# Shaping a minibinder against the Variola virus C7L protein

The target was the C7L protein of Variola virus, represented by a sequence that may cover only one domain. Its binding site consisted of beta strands and adjoining loops, with hydrophobic side chains bordered by charged ones.

Target sequence: MNNEIHNNAIAVNYISNNWIPIPPMNSPKLYASGIPANNKLYVVGGLPNPTSVERWFHGNAAWVNMPSLLKPRCNPAMASINNVMYVIGGHSETDTTTEYLLPNHDQWQFGPSTYYPHYKSCALVFGRRLFLVGRNAKFYYKYSNTWSLIDDTIYQRDNPELIIVDNKLLLIGGFYRGS

Starting minibinder, 67 residues: MRRLSEADVDVDENDEDGELRRVDWSDLSPATRRNIRRFLRLHNRLVDEFGDNAKSFKGWIIILLQS

Structure prediction before any mutation:
């Protein structure tokens, strides 16, 4: 099998079941992460260009290259709050670094480190708070530029997903180890 | 990505104090249960079609296709 990485993508909104055609990205991305934010779609990191950041405005013919991440990242967590884009972990399985891009700025900045490393973690804004769920299914939220531990869980999850349905926060999927 | 079922879904809501509270499936409205099931069906259909090439991003599925 080839190890080719492609730049093709399709998007569908789970709730509305609306299919949105998206153009090919400027570069291929494997193990990248992305979020929709403010009628835009962002995709960051991944191979072969793990600092790459691209943005697509809905309806436009092409993606736009954005400032590169400070660290190369695969499978980072991402969220946007108050038009500030956050990228969390993903440099390695031991990486606790975060970075953020302020609106209308052209350079990412390092944010506060997380309590635990985050690789294949998931982040989402719910109720004006940023939640982060990782290997131990822990929830963190950021007040005053700090991370707070919400709880530990007896389940471990390697690749959880977070979505919002009808104003409820759903933690979905992922693998866990143990018995 | 793998196929998912209702057993793979934990549901939380904000309480009056802004804390997360787990919600049992039996306490969800019928409309909310239907919407979650629609998500699971779409997710599973895309896993069947695209396998490990499918990714999910905050209620969107972005499929980075490989030939």

Every structure, contact and binding outcome described here was computed rather than measured.

Target residues are labelled as such, and all others belong to the binder. In the starting model, the binder's first strand paired with the backbone of target Leu169 and Leu171, and its second strand lay by target Phe126, Arg129 and Phe131. Its helix covered target Tyr14, Ile163 and Val165, while its tail ran along the target's N-terminal stretch.

## The strands and the end of the helix

Benchmarked against the starting design, the E19D variant ranked higher for predicted binding. Glu19, on the second strand, had only grazed target Arg129, whereas Asp19 formed a salt bridge with it. The same arginine gained a hydrogen bond to the backbone of Asp17 and lost one to Asn14. Aspartate is a methylene group shorter than glutamate, which probably placed the charge better. E19D was carried forward.

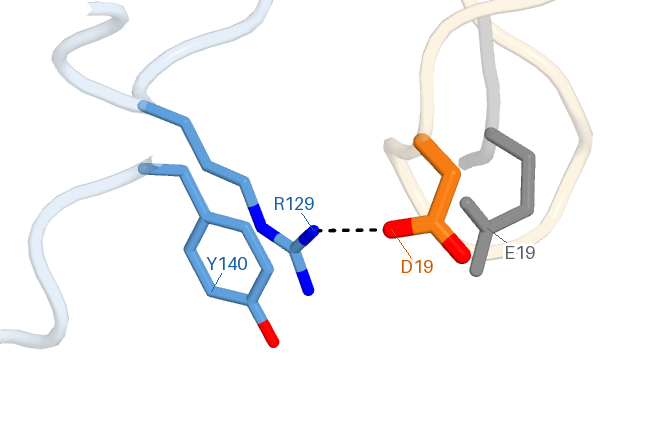
E19D beside target Arg129 and Tyr140, with the old side chain in gray, the new one in orange and target residues in blue. In every panel, a dashed line is a polar contact in that particular model; a bond that most other predictions lack is treated as absent in the text.

The K55R variant was expected to bind about as well as the best design so far. Lys55, near the end of the helix, had brushed target Ala32, and arginine only skimmed target Tyr31, Ala32 and Asn75. With neither side chain firmly engaged, exchanging one positive residue for another apparently mattered little.

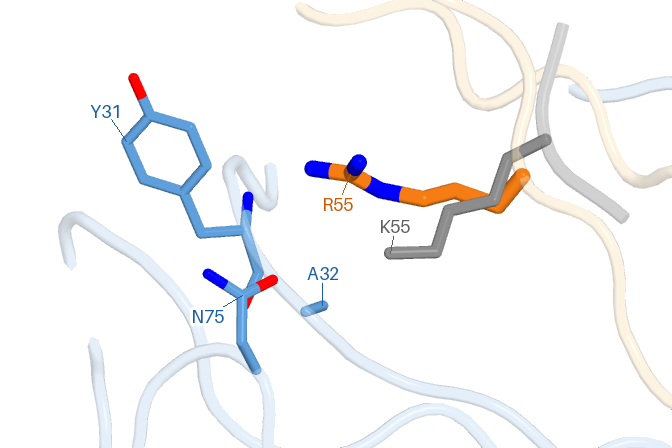
K55R near target Tyr31, Ala32 and Asn75.

Next came D10T, and the resulting binder was modelled to be about as tight as the best design so far. On the first strand, threonine gave up the salt bridge from Asp10 to target Arg157, but packed against target Ile154 and Leu171 and kept the backbone pairing. Arg22 also formed a salt bridge with target Asp152, so gains may have offset losses.

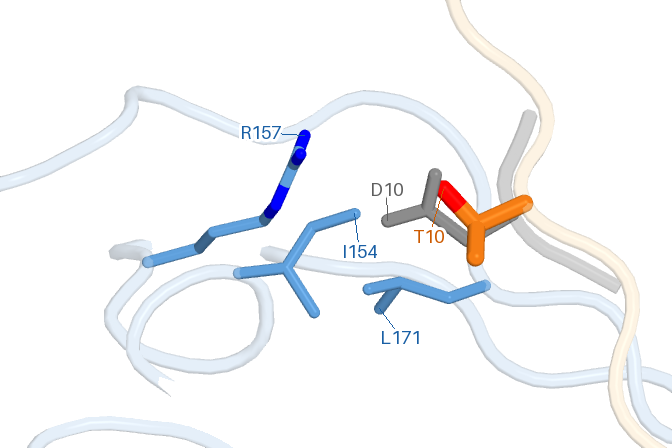
D10T with target Ile154, Arg157 and Leu171.

## The tail and the first strand

Predicted binding after F57Y + I62K was essentially unchanged. In the tail, Phe57 had rested on target Ser33 and Gly34, while tyrosine found no lasting partner. Position 62 exchanged packing on target Ile22 and Leu41 for contact with target Val12 and a salt bridge to target Glu161. The binder shifted, apparently into a different but comparable arrangement.

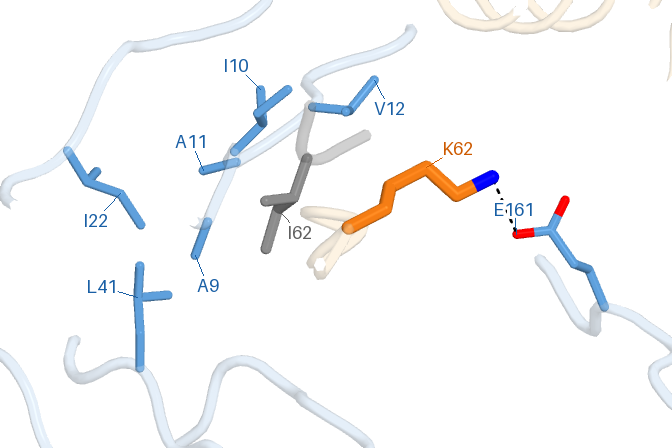
I62K among target Ala9, Ile10, Ala11, Val12, Ile22, Leu41 and Glu161.

The E13D + L42V variant, put simply, was predicted to bind about the same as the best design so far. Asp13 preserved the first strand's packing and salt bridge with target Lys168, and Val42 in the helix still touched target Tyr14. Both shorter side chains seemed able to do the existing jobs.

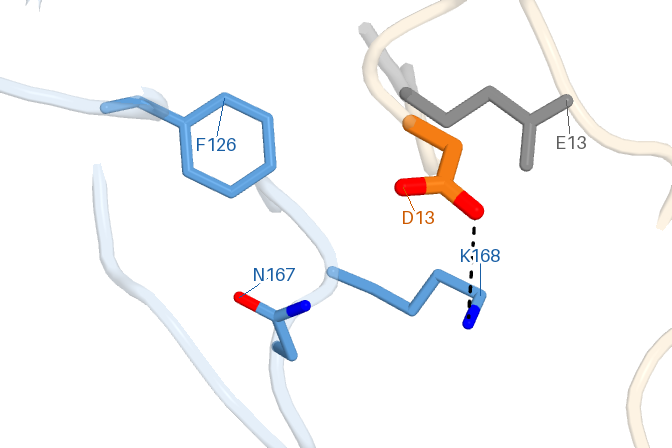
E13D with target Phe126, Asn167 and Lys168.

Compared with the best design so far, D10T + N14E + I61L ranked about equally for predicted binding. Thr10 again traded the salt bridge with target Arg157 for packing on target Ile154, and Glu14 only brushed target Phe126, where asparagine had packed. Leu61 lost isoleucine's backbone hydrogen bond to target Val12 and its packing on target Val12 and Tyr14. New contacts, including Phe50 against target Ile10, may have compensated.

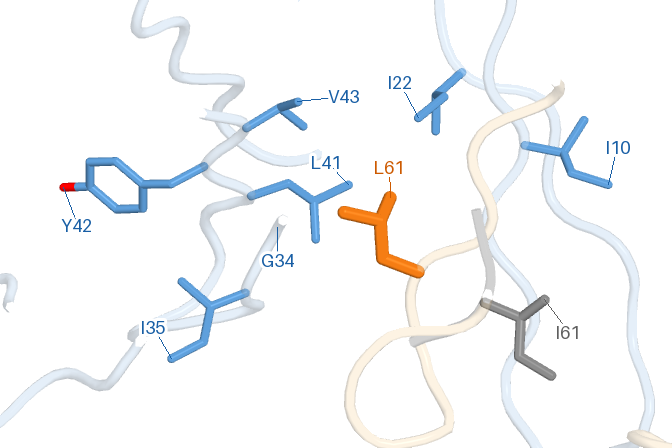
I61L near target Ile10, Ile22, Leu41 and Val43, with the old binder laid onto the new pose.

The I61V variant was expected to bind about as avidly as the best design so far. Valine, beta-branched like isoleucine, kept the backbone hydrogen bond to target Val12 and the packing on target Val12 and Tyr14. Isoleucine's extra carbon seemed dispensable.

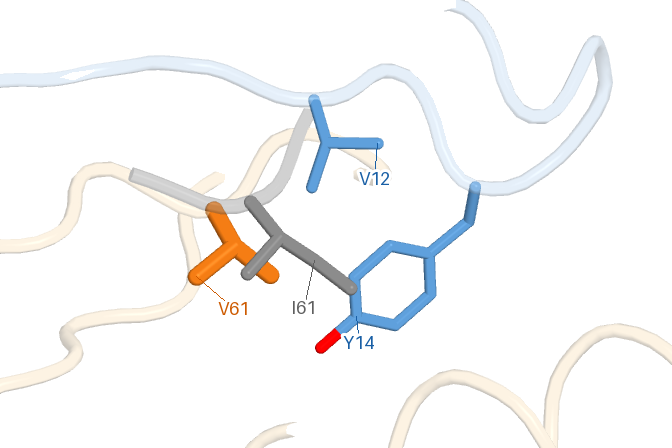
I61V with target Val12 and Tyr14.

With N14F + L28T + F57W, the binder was modelled to be far looser than the best design so far. Phe14 added target Phe131 to that position's contact with target Phe126, and Trp57 added target Val43 to target Ser33 and Gly34. However, Thr28, in the loop before the helix, lost leucine's contact with target Lys168. Val9 also left target Leu170, and Asp17 and Asp19 lost their bonds to target Arg129. These losses plausibly outweighed the added aromatic packing, though no single substitution could be blamed.

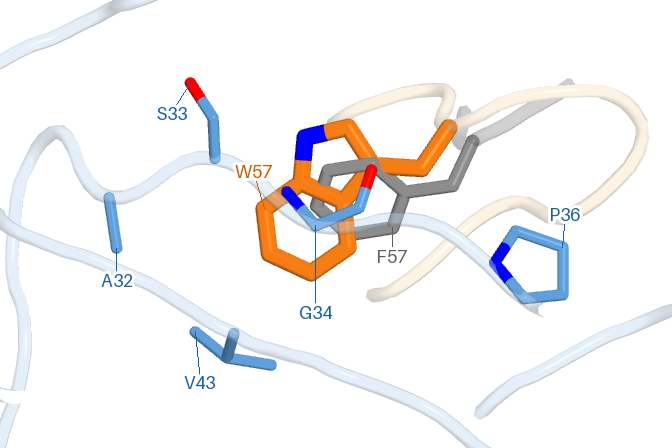
F57W with target Ala32, Ser33, Gly34, Pro36 and Val43.

Predicted binding after E13R was greatly reduced. Glu13 had packed against target Lys168 and formed a salt bridge with it, whereas arginine made no stable contact. The binder shifted, Asn14 and Leu20 left target Phe126, and the bridge from Asp19 to target Arg129 broke. Since aspartate had been tolerated here, the likely cause was charge reversal beside the lysine.

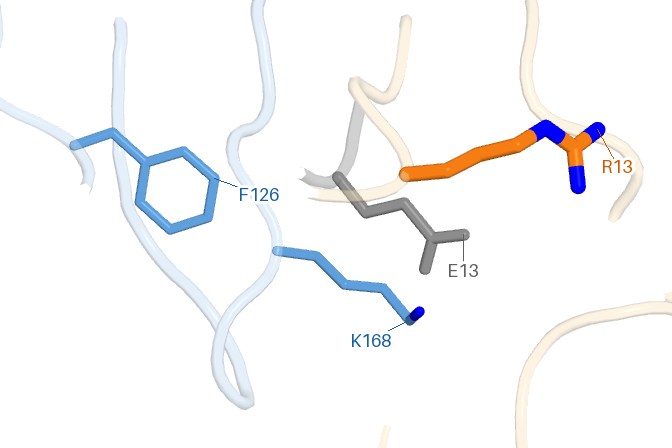
E13R near target Phe126 and Lys168.

The verdict on D12F + G59A was that it was predicted to bind better than the best design so far. Asp12 had offered only a backbone hydrogen bond to target Leu169. Phenylalanine kept that bond and packed against target Tyr155 and Leu171, a surface well suited to a nonpolar ring. In the tail, Ala59 lost glycine's backbone hydrogen bond to target Tyr14. The binder shifted, bringing Leu42 and Arg45 onto target Trp19. Both substitutions were carried forward alongside E19D.

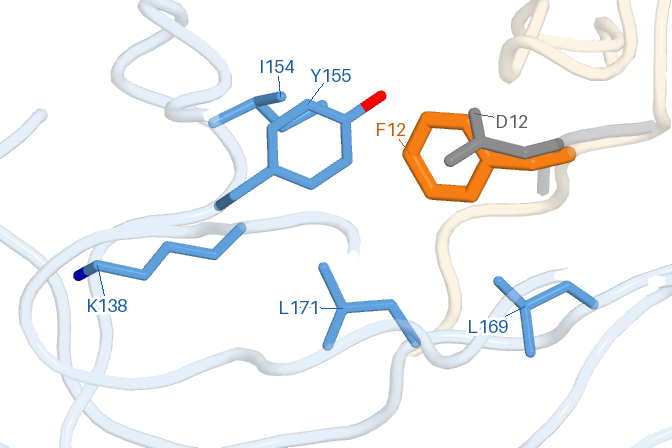
D12F with target Lys138, Ile154, Tyr155, Leu169 and Leu171.

Benchmarked against this new best design, the reversion A59G ranked about equally for predicted binding. Alanine had no persistent contact, and glycine, in a shifted pose, only grazed target Tyr14, Glu161 and Ile163. Reverting one member of a pair tests the other, and this result pointed to D12F as the source of the previous gain. Ala59 stayed in the best design so far.

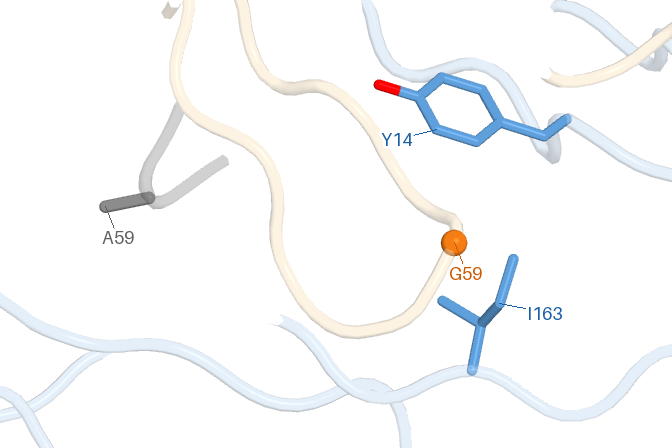
A59G near target Tyr14 and Ile163, with the old binder laid onto the new pose.

## The helix and its neighbors

The L46W variant was expected to bind about as well as the best design so far. Leu46 in the helix had touched target Val12 and Trp19, whereas tryptophan kept only the latter. Ile62 also lost its backbone hydrogen bond to target Val12. The larger side chain thus found no additional partner.

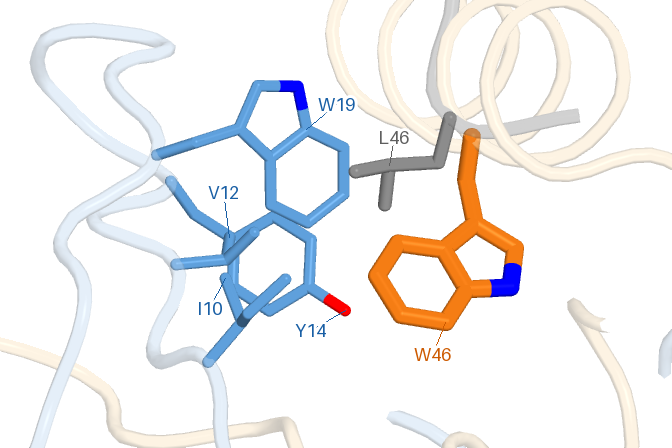
L46W with target Ile10, Val12, Tyr14 and Trp19.

K55Q came next, giving a binder modelled to be about as tight as the best design so far. Lys55 had no lasting contact, while glutamine hydrogen-bonded to target Asn159. An exposed hydrogen bond competes with water and often adds little, and losses elsewhere, including Leu42 against target Trp19, may have cancelled any benefit.

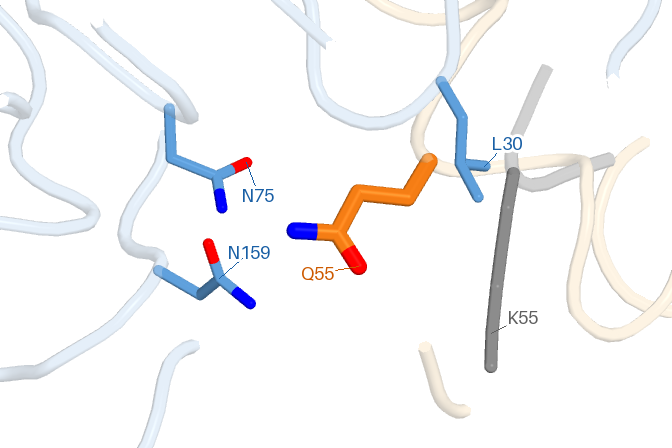
K55Q with target Leu30, Asn75 and Asn159.

Computed binding after R38E stayed about the same. Arg38 in the helix had scarcely reached target Asn17. Glu38 packed on target Tyr14 and made a backbone hydrogen bond with it, while the tail lost contacts with target Val12, Met25 and Lys29. Neither side chain formed a salt bridge with the target, which may be why this charge reversal was tolerated.

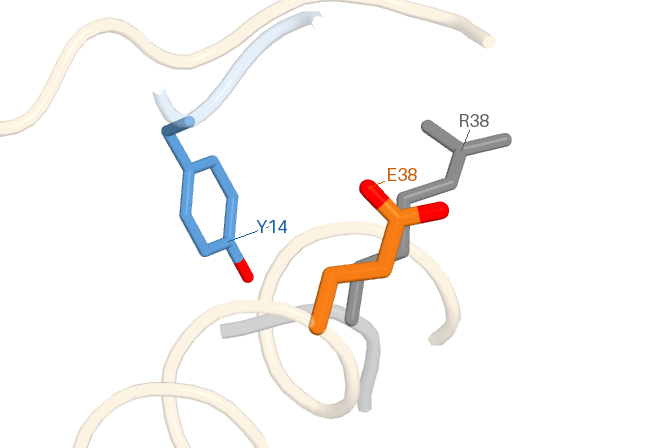
R38E beside target Tyr14.

The F39Y + F57Y variant, in short, was predicted to bind much like the best design so far. Tyr39 kept phenylalanine's packing on target Ile163 and Ile172, but exchanged contact with target Tyr14 for a hydrogen bond to target Glu161. Tyr57 packed against and hydrogen-bonded to target Asn8, which phenylalanine had only brushed. The new bonds may merely have repaid the cost of taking the hydroxyls out of water.

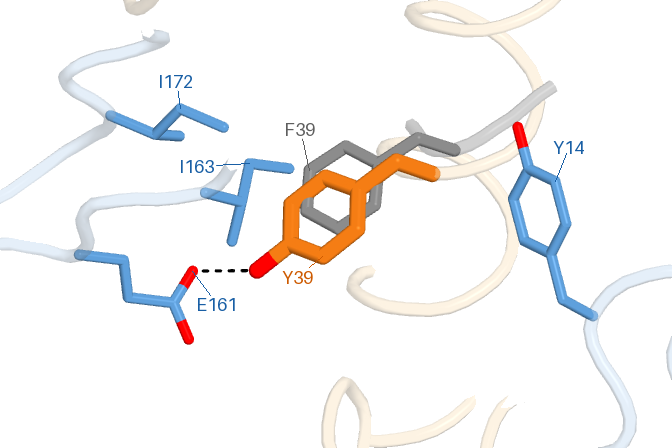
F39Y with target Tyr14, Glu161, Ile163 and Ile172.

Set against the best design so far, L20N + I36F + I63R ranked far lower for predicted binding. On the second strand, Leu20 had nestled among target Phe126, Phe131, Phe139, Tyr155 and Leu169, but asparagine retained only target Phe131. Phe36 kept target Val165 and Leu170 and added target Lys168, which Glu13 and Val23 stopped packing against. Arg63 kept target Tyr14 and added target Ile15. A polar amide in the hydrophobic cluster was the likeliest culprit, although L20N was never tested alone.

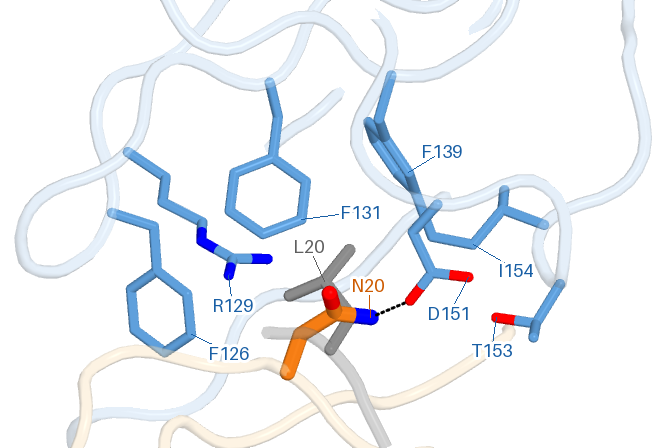
L20N among target Phe126, Arg129, Phe131, Phe139 and Ile154.

The F39I + D52E + I62K variant was expected to bind more avidly than the best design so far. Ile39 kept target Tyr14 and Ile163 and reached target Val165 in place of target Ile172. Position 52 in the helix had no stable contact before or after. Lys62 lost isoleucine's backbone hydrogen bond to target Val12 and its packing on target Leu41, only skimming target Val12, Tyr14 and Glu161. Elsewhere, Arg2 hydrogen-bonded to the backbone of target Gly174. Ile39 may have fitted its patch better, but the contacts did not clearly explain the gain. All three substitutions shared the credit and were kept.

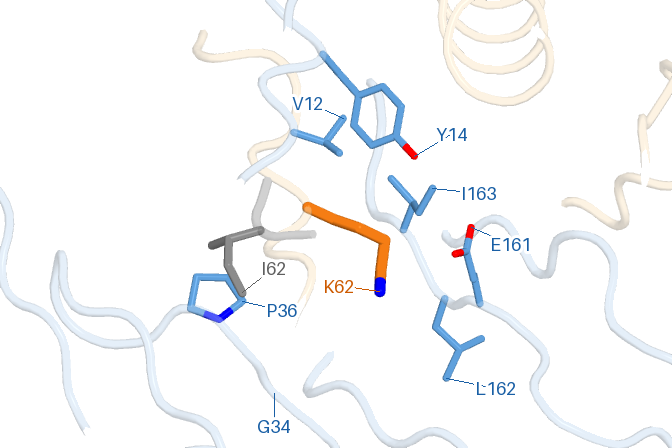
I62K near target Val12, Tyr14, Glu161 and Ile163.

## The interface as a whole

That last design was the best overall. It carried D12F + E19D + F39I + D52E + G59A + I62K and ranked far above the starting design for predicted binding, with a confidently modelled interface.

Final sequence: MRRLSEADVDVFENDEDGDLRRVDWSDLSPATRRNIRRILRLHNRLVDEFGENAKSFKAWIKILLQS

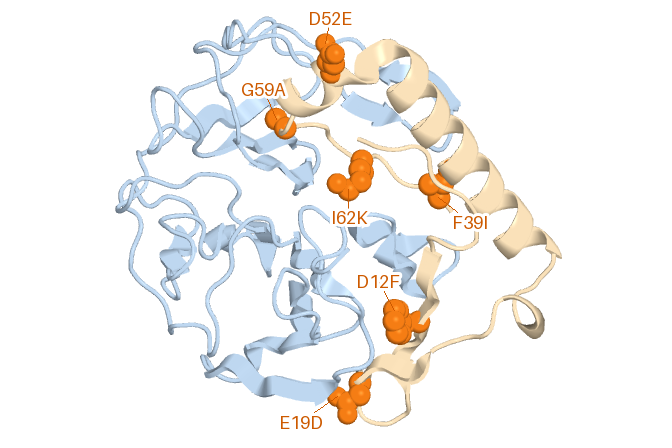
The whole final complex, with the target in pale blue, the binder in pale orange and side chains that differ from the start as orange spheres.

The predictions favored a binder whose first strand paired with the backbone of target Leu169 and Leu171, supported by hydrophobic side chains. These included an aromatic ring at position 12 against target Ile154 and Leu171, and leucine at position 20 among target Phe126, Phe131 and Leu169. At the edges, they favored acids facing the target's positive charges: aspartate at position 19 for target Arg129, and glutamate or aspartate at position 13 for target Lys168. Position 10 accepted either aspartate or threonine.

Along the helix, the favored design placed aliphatic residues at positions 36, 39, 42 and 46 over target Leu170, Val165, Ile163, Tyr14 and Trp19, with Thr32 and Asn35 hydrogen-bonding to target Asp166. Extra bulk at position 46 and new hydrogen bonds from positions 38, 39 and 55 brought no predicted gain, and the tail's contacts rearranged too readily to be dependable anchors.

The clearest thing to avoid was a positive charge at position 13. Less certainly, because the evidence came from combined substitutions, the predictions also disfavored a polar residue at position 20 and added aromatic packing that came at the expense of the contacts with target Arg129 and Lys168.